# Shaping a nanobody against single-stranded DNA-binding protein 1

The target is single-stranded DNA-binding protein 1, a member of a family that coats and protects exposed DNA strands. The site is a surface of β-strands and adjoining loops, with a mixture of aromatic, aliphatic and polar side chains.

Target sequence: MINNVVLIGRLTKDVELRYTPSQVACAQFTLAVNRNFKNQDGQKEADFINCVIWRKSAENLSNWAKKGQLIAITGRIQTRNYENQQGQRVYVTEVVAESFQILEKRDNTANTSSLADSMPDYGPEPDLPF

Starting nanobody (VHH) sequence: QVQLQESGGGLVQAGGSLRLSCTTSGFISSSDIISWFRQAPGEEREFVGEIILFLDDIRYADSVKGRFTISRDNAKNTFYLQMNSLKTEDTAVYYCARAQFDPGDSRGFPYDPWGQGTQVTVSS

In silico complex, binder last:
Amino acid sequence: MINNVVLIGRLTKDVELRYTPSQVACAQFTLAVNRNFKNQDGQKEADFINCVIWRKSAENLSNWAKKGQLIAITGRIQTRNYENQQGQRVYVTEVVAESFQILEKRDNTANTSSLADSMPDYGPEPDLPF
Amino acid sequence: QVQLQESGGGLVQAGGSLRLSCTTSGFISSSDIISWFRQAPGEEREFVGEIILFLDDIRYADSVKGRFTISRDNAKNTFYLQMNSLKTEDTAVYYCARAQFDPGDSRGFPYDPWGQGTQVTVSS
Repeated sequence: MINNVVLIGRLTKDVELRYTPSQVACAQFTLAVNRNFKNQDGQKEADFINCVIWRKSAENLSNWAKKGQLIAITGRIQTRNYENQQGQRVYVTEVVAESFQILEKRDNTANTSSLADSMPDYGPEPDLPF
Repeated sequence: QVQLQESGGGLVQAGGSLRLSCTTSGFISSSDIISWFRQAPGEEREFVGEIILFLDDIRYADSVKGRFTISRDNAKNTFYLQMNSLKTEDTAVYYCARAQFDPGDSRGFPYDPWGQGTQVTVSS
């Protein structure tokens, strides 16, 4: 049935790869997605969306994207669960990214660091539930 | 708490076949990876193959690719390792193990638990 998510947002930190025991690449990341309205105090807010990406796309994202970079993803919502170190069953809803596009490409050798410096201050990133 | 129990080991002639079972008790989630390992006497534990449940993906070590097949029976909470064209080099204790995706664990995908193991002996 229909399950499709499209997001445009900024990476809250550099993307780190993990590998399964059989060497399948995996990366977890959080997108800061600006809301199109201000809160009661006139402040701009963002939603922090938990995402995961797998296989070659995970390697590509980790290689090409940096903290603060504006990216678009397409994917689907997936639910899963796991048992944490305290033995508790944790249920997670996340976006499984199937593709991405970097929307602010580097035109010159010097531009990458300025993208990270331009990231808005969203305050502390929420803890990931998984 | 998840527990794993291997069965189906035994003595078999070279060129023969054997099917191992890994029966699970407790909860196995879609986030789990079920892997098979083997250990010959005096050797380090060697990866054999695995099923990655949330990707619906099965992978094998090069040494067994084409000869071994992993499958699953959800109704019986059992994972199988079908071993064909067995060689004397396949003689080992075979283990199944579970890993799960836990974002709080910086080691990646640690195996917990392991099964007790089942002996496979391939005679010439």

Every structure here is computed, as is every binding outcome drawn from it; nothing is measured. Residues are numbered sequentially along each chain, not by an antibody scheme. Each trial makes substitutions in the reference, meaning the best design so far, and is compared with it.

## The central strands and the Ser22 loop

Trial 1. If L55W and F101Y are tested together, the variant should come out behind the reference. In the starting binder, Leu55 of CDR2 rests on target Trp54, while Phe101 of CDR3 lies against target Cys26, Gln28 and Arg80. Both substitutions add bulk, so crowding is plausible, but the variant cannot be placed reliably and neither can be singled out.

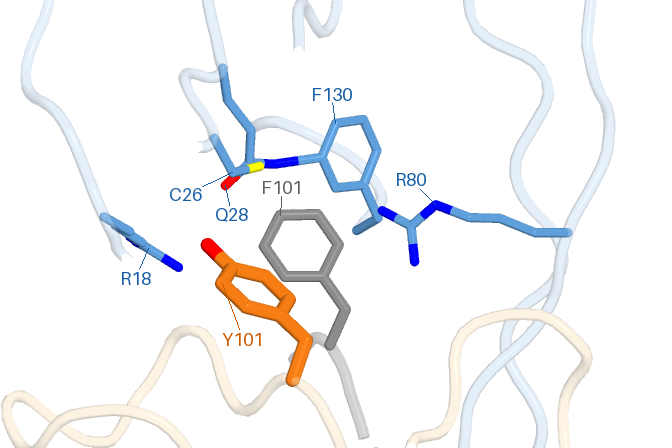
F101Y laid onto the earlier design's pose, with the old side chain gray, the new one orange, and target residues including Cys26, Gln28 and Arg80 blue. Throughout, dashed lines are the polar contacts of just the one model drawn; some don't hold up in repeat predictions, and the text doesn't count them.

Trial 2. With E50L and D105Q, the predicted interaction is severely undermined. The binder's Glu50, in CDR2, hydrogen-bonds to target Ser22, whereas Asp105 in CDR3 only grazes target Arg18 and Gln85. A leucine side chain cannot hydrogen-bond and may sit poorly beside a polar loop, though there is no trustworthy pose to confirm this.

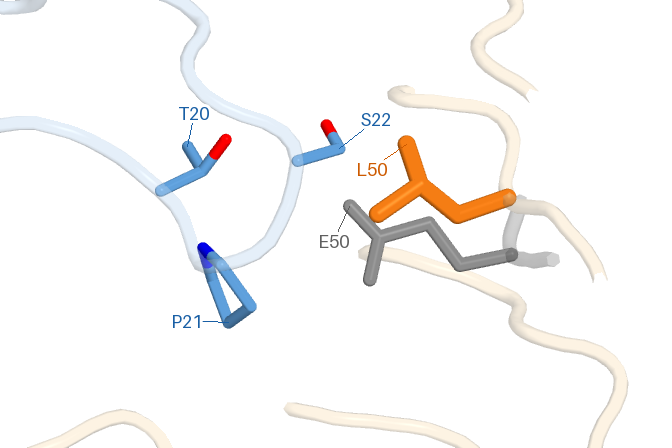
E50L beside target Thr20, Pro21 and Ser22.

Trial 3. The F54Y variant shows better predicted binding. Phe54, in the binder's CDR2, leans on target Trp54. Tyrosine keeps that contact and also reaches target Gln78, Arg80, Glu94 and Val96, hydrogen-bonding to Glu94 and, through its backbone, to Gln78. A ring tipped with a hydroxyl seems well matched to this partly greasy, partly charged patch. F54Y is carried forward.

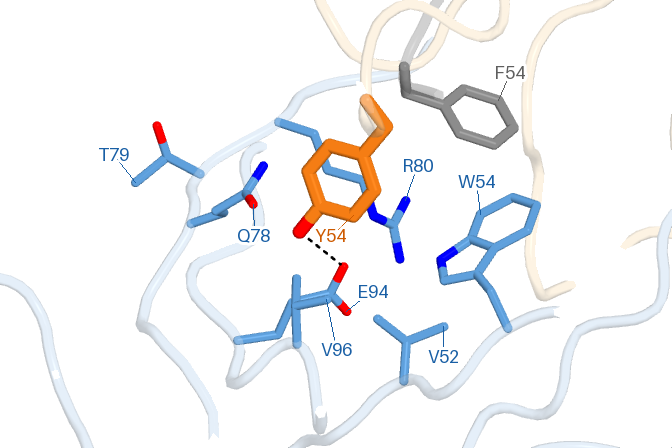
F54Y among target Trp54, Gln78, Arg80, Glu94 and Val96.

Trial 4. Swapped into the reference, F27M and L55H greatly impair modelled binding. In the binder's CDR1, Phe27 touches target Asn81 and Arg89, and methionine retains only Arg89. Binder His55 still meets target Trp54, but is more polar than leucine and may cover the indole less favorably. The modest contact changes do not fully explain so large a drop.

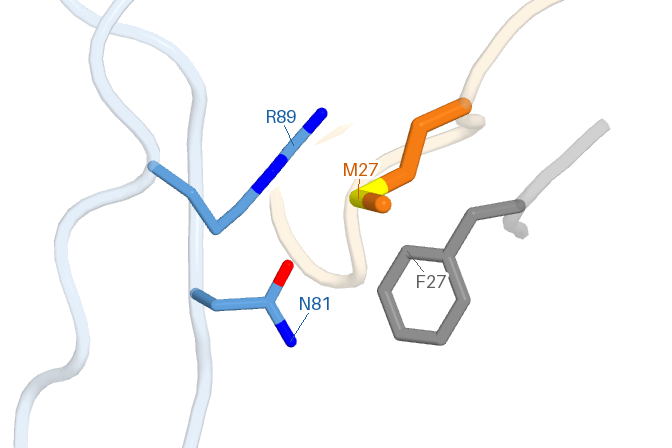
F27M next to target Asn81 and Arg89.

Trial 5. At a glance, Y54N seems to hurt predicted binding badly. The binder's Tyr54 spans the patch from target Trp54 to Glu94, and the variant has no dependable pose. Asparagine can hydrogen-bond, but it probably lacks the reach and flat surface needed to stand in for the ring.

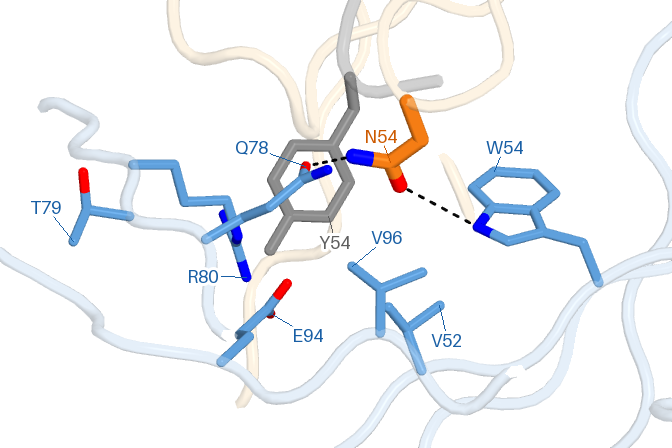
Y54N with target Trp54, Gln78, Arg80 and Glu94.

Trial 6. For E50L with Y54H, the prediction is a much looser binder than the reference. The pair removes the binder side chains that hydrogen-bond to target Ser22 and Glu94. Histidine is aromatic but shorter than tyrosine, so it may not bridge the same gap. The new contacts are uncertain, as is each substitution's share of the loss.

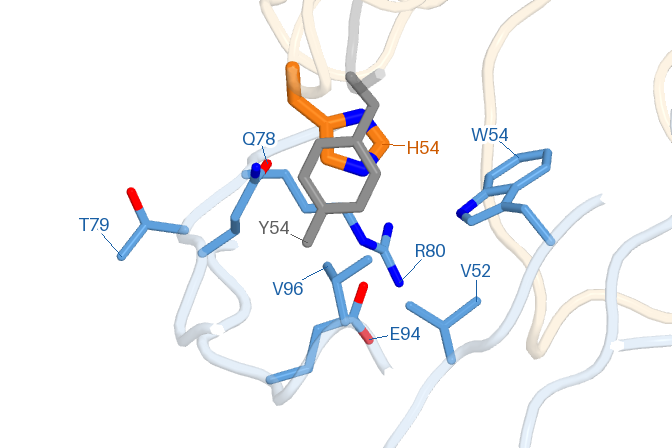
Y54H near target Trp54, Gln78, Glu94 and Val96.

Trial 7. If Y54W is tested, it is expected to fall behind the reference. The binder's new tryptophan contacts target Val52, Trp54, Gln78, Arg80 and Glu94, but lacks tyrosine's hydrogen bonds to Gln78 and Glu94. Contacts elsewhere rearrange too, with binder Ser31 losing its bond to the backbone of target Asn81. A larger aromatic surface apparently cannot replace well-placed polar groups.

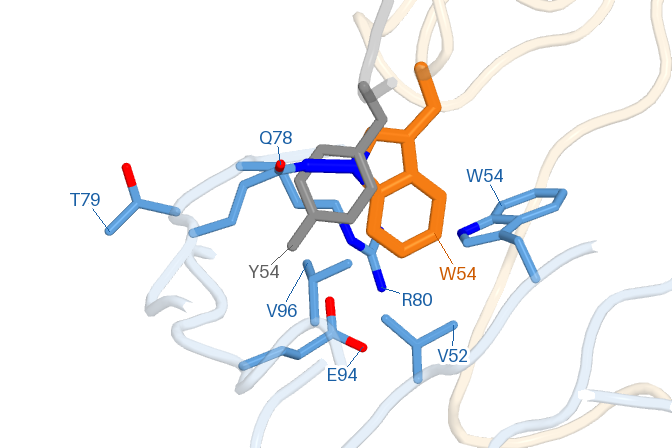
Y54W against target Val52, Trp54, Gln78, Arg80 and Glu94.

## The strand from Arg80 to Glu83

Trial 8. Q100W and P103V together undermine the computed interaction. In the binder's CDR3, Gln100 hydrogen-bonds to the backbone of target Glu83, and the Pro103 backbone to target Arg18. Those bonds disappear, with the tryptophan lying against target Arg80 and Tyr82 and the valine against target Phe130. The pose shifts, and binder Ser29 and Ser31 let go of the target's Asn81 backbone. The new contacts seem not to repay these losses.

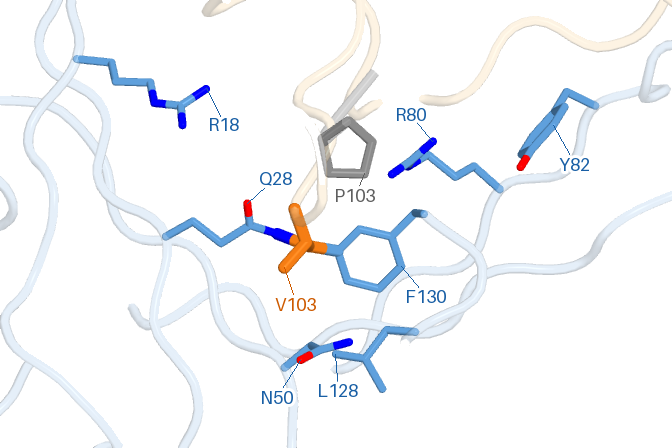
P103V amid target Arg18, Gln28, Tyr82 and Phe130.

Trial 9. The variant carrying F27H and S31D shows poorer predicted binding. Binder His27 stays against target Arg89 and now hydrogen-bonds to Asn81. Binder Asp31 bonds to the target backbone at Arg80, where serine used Asn81, and binder Pro103 leaves target Gln28. An acid near an arginine looks attractive, and these contacts do not clearly account for the decline.

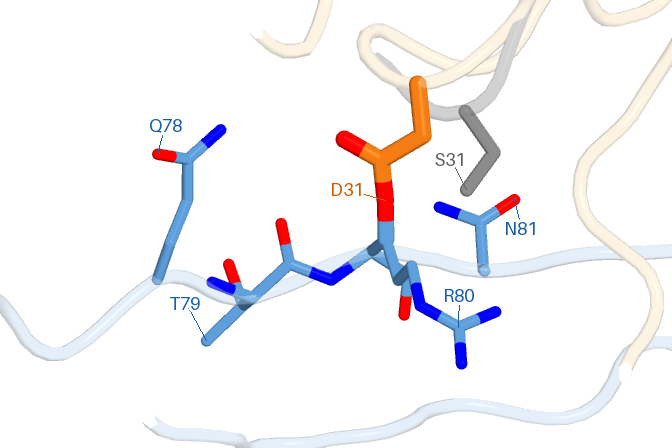
S31D alongside target Gln78, Thr79, Arg80 and Asn81.

## Around Trp54 and the Arg18 to Val24 segment

Trial 10. Introduced into the reference, L55I and Y111T boost modelled binding. Binder Ile55 keeps leucine's partner, target Trp54, and Thr111 in CDR3 keeps tyrosine's, target Pro21. Elsewhere, binder Ser31 gains a hydrogen bond to target Arg80, while binder Pro103 loses its bond to target Arg18. The β-branched side chains may let the loops settle differently, though neither can take sole credit. Both are carried forward.

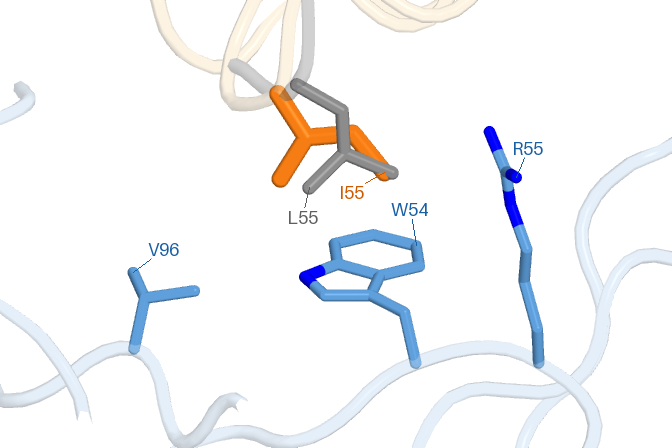
L55I by target Trp54, Arg55 and Val96.

Trial 11. On a quick reading, E50S with T111L seems to help predicted binding greatly. Binder Glu50 hydrogen-bonds to target Thr20 and Ser22, whereas serine hardly reaches Ser22. Binder Leu111 remains on target Pro21, and binder Tyr54 regains contact with target Trp54.

How could giving up hydrogen bonds help? Burying a carboxylate means stripping away its water, a cost that its bonds may not cover. Leucine may also offer the proline ring a better nonpolar partner than threonine does. Either effect could dominate, and both substitutions enter the reference.

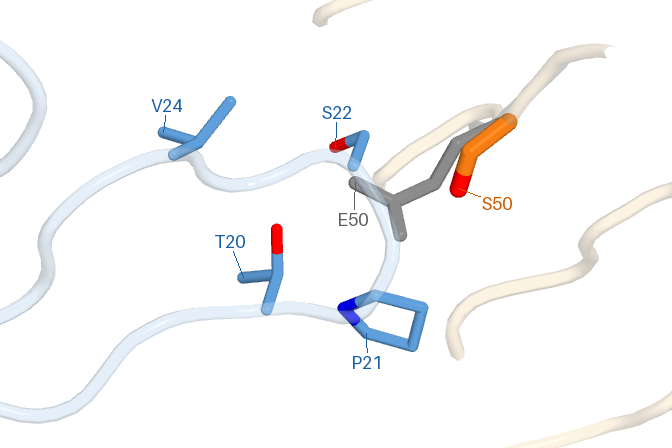
E50S facing target Thr20, Pro21, Ser22 and Val24.

Trial 12. For G108W, the computed verdict is a binder likely looser than the reference. Gly108, in the binder's CDR3, just brushes target Arg18, while tryptophan spreads over target Glu16, Arg18, Cys26, Ala27 and Gln28. However, binder Asp102 loses its backbone bond to Arg18, and binder Ile52 leaves target Thr20. The loop may need glycine's flexibility or small size more than extra contact.

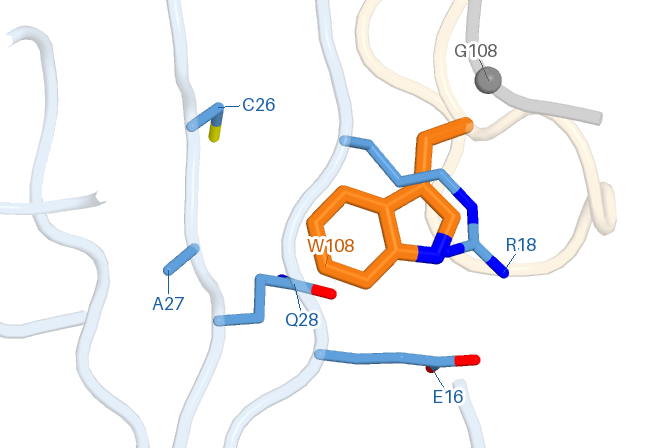
G108W with target Glu16, Arg18, Cys26, Ala27 and Gln28.

Trial 13. If S50E and Q100R are tested, the pair is expected to trail the reference. Binder Glu50 recovers its hydrogen bonds to target Thr20 and Ser22. Binder Arg100 finds no lasting partner, giving up glutamine's contact with target Tyr82 and its bond to the Glu83 backbone. That loss, the cost of burying glutamate again, or both could be responsible.

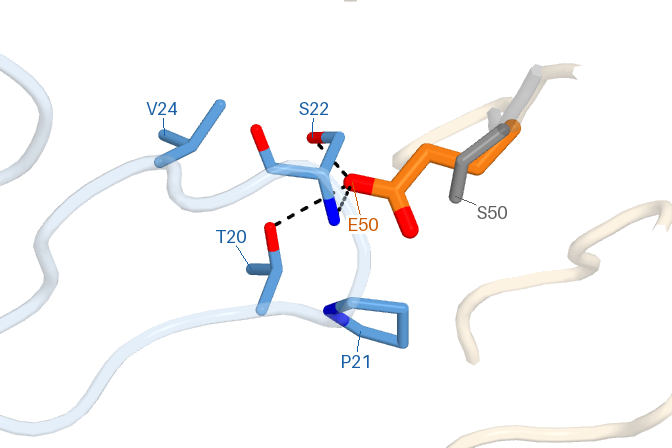
S50E beside target Thr20, Pro21, Ser22 and Val24.

## The edges at Arg89 and Arg55

Trial 14. With F27R, the predicted interaction is essentially undisturbed. Binder Phe27 lies against target Asn81 and Arg89, while arginine makes no persistent contact. The phenyl ring therefore seems to contribute little here. This hints that L55H and S31D drive the losses in trials 4 and 9, although those trials use an earlier reference. Phe27 stays.

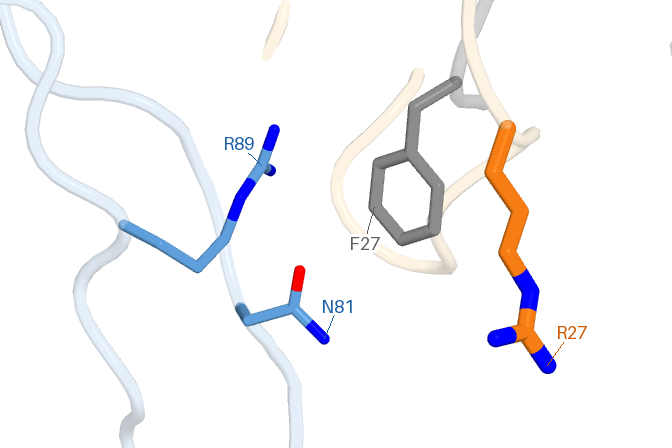
F27R near target Asn81 and Arg89.

Trial 15. The D57Q variant shows poorer computed binding. Asp57, in the binder's CDR2, forms a salt bridge with target Arg55. Glutamine still touches and hydrogen-bonds to that arginine, but carries no charge. Because this substitution is made alone, it suggests that the charge pairing is worth more than a neutral bond to the same partner.

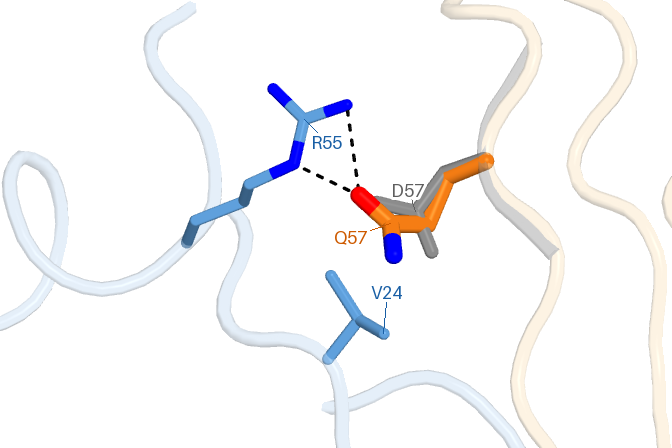
D57Q next to target Val24 and Arg55.

Trial 16. Placed in the reference, I52L and D57Q sharply impair predicted binding. The salt bridge again becomes a neutral contact. In addition, binder Ile52 in CDR2 nestles among target Thr20, Val24 and Trp54, whereas leucine touches only Trp54. The drop exceeds that for D57Q alone, which implicates I52L. Since the two side chains are isomers, the position of the branch probably matters.

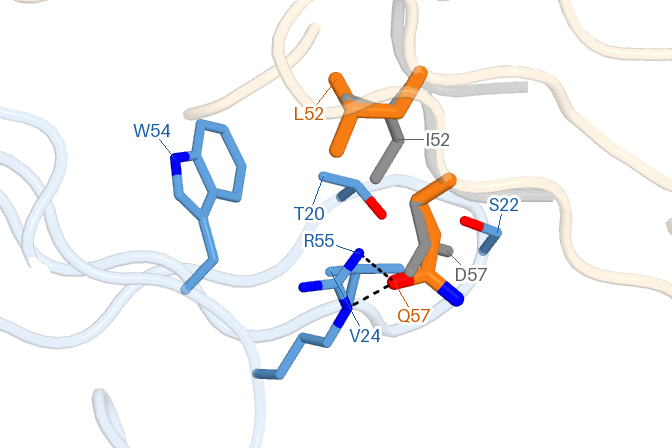
I52L and D57Q with target Thr20, Val24, Trp54 and Arg55.

## The strand face around Gln78 and Arg80

Trial 17. In brief, S31T with D105S seems to hurt modelled binding severely. Binder Ser31 hydrogen-bonds to target Arg80 and the Asn81 backbone, but threonine merely rests against Arg80. Binder Ser105 preserves aspartate's backbone bond to target Arg18. Threonine's added methyl may spoil the hydrogen-bond geometry, although removing a negative charge near Arg18 could also contribute.

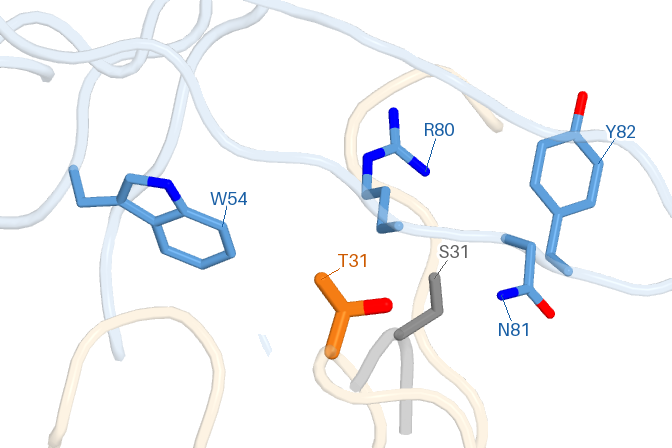
S31T among target Trp54, Arg80, Asn81 and Tyr82.

Trial 18. For I52L with Y54N, the expected result is a far looser binder than the reference. Binder Leu52 again misses target Thr20 and Val24. Binder Asn54 touches and hydrogen-bonds to target Gln78, abandoning tyrosine's contacts with target Trp54, Arg80, Glu94 and Val96. Given trials 5 and 16, both substitutions probably contribute.

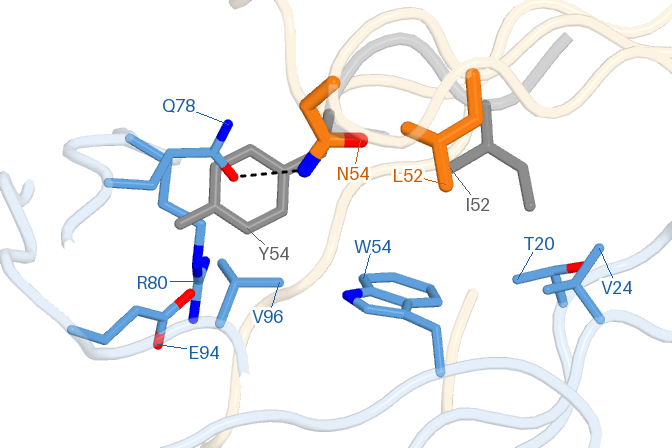
Y54N and I52L with target Thr20, Val24, Trp54, Gln78 and Glu94.

## The whole interface

The best design overall comes from trial 11 and is predicted to bind far better than the start, with a confidently modelled interface. Relative to the starting sequence, it carries E50S, F54Y, L55I and Y111L.

Final sequence: QVQLQESGGGLVQAGGSLRLSCTTSGFISSSDIISWFRQAPGEEREFVGSIILYIDDIRYADSVKGRFTISRDNAKNTFYLQMNSLKTEDTAVYYCARAQFDPGDSRGFPLDPWGQGTQVTVSS

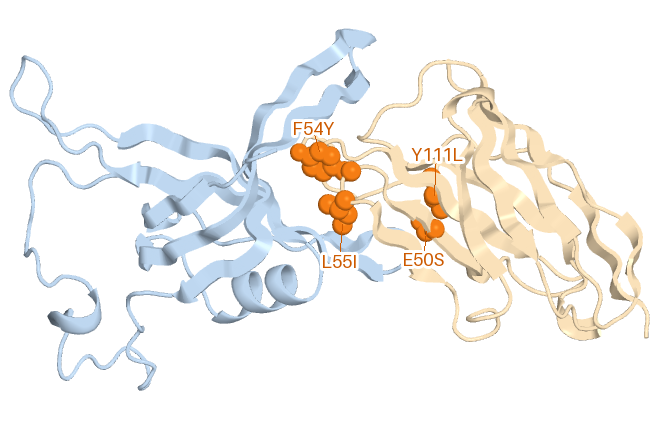
The final complex, with the target pale blue, the binder pale orange, and the side chains that differ from the start as orange spheres.

In the binder's CDR2, the predictions favor tyrosine at 54, whose ring and hydroxyl suit the patch between target Trp54 and Glu94. They also favor isoleucine at binder position 52 and an acid at 57, opposite target Arg55. With support only from paired substitutions, they prefer a small polar residue at binder position 50, aliphatic side chains at 55 and 111 against target Trp54 and Pro21, and the hydrogen-bonding binder residues Ser31 and Gln100. The binder's Phe101 and Phe109 supply broad aromatic contact, though neither is varied alone, while position 27 appears more tolerant.

The predictions argue against replacing the binder's Tyr54, neutralizing Asp57 or putting a bulky ring at 108, and less directly against leucine at 50 or 52. Above all, they favor side chains whose shape and polarity fit the local surface, since added bulk or extra hydrogen bonds alone do not reliably improve a design.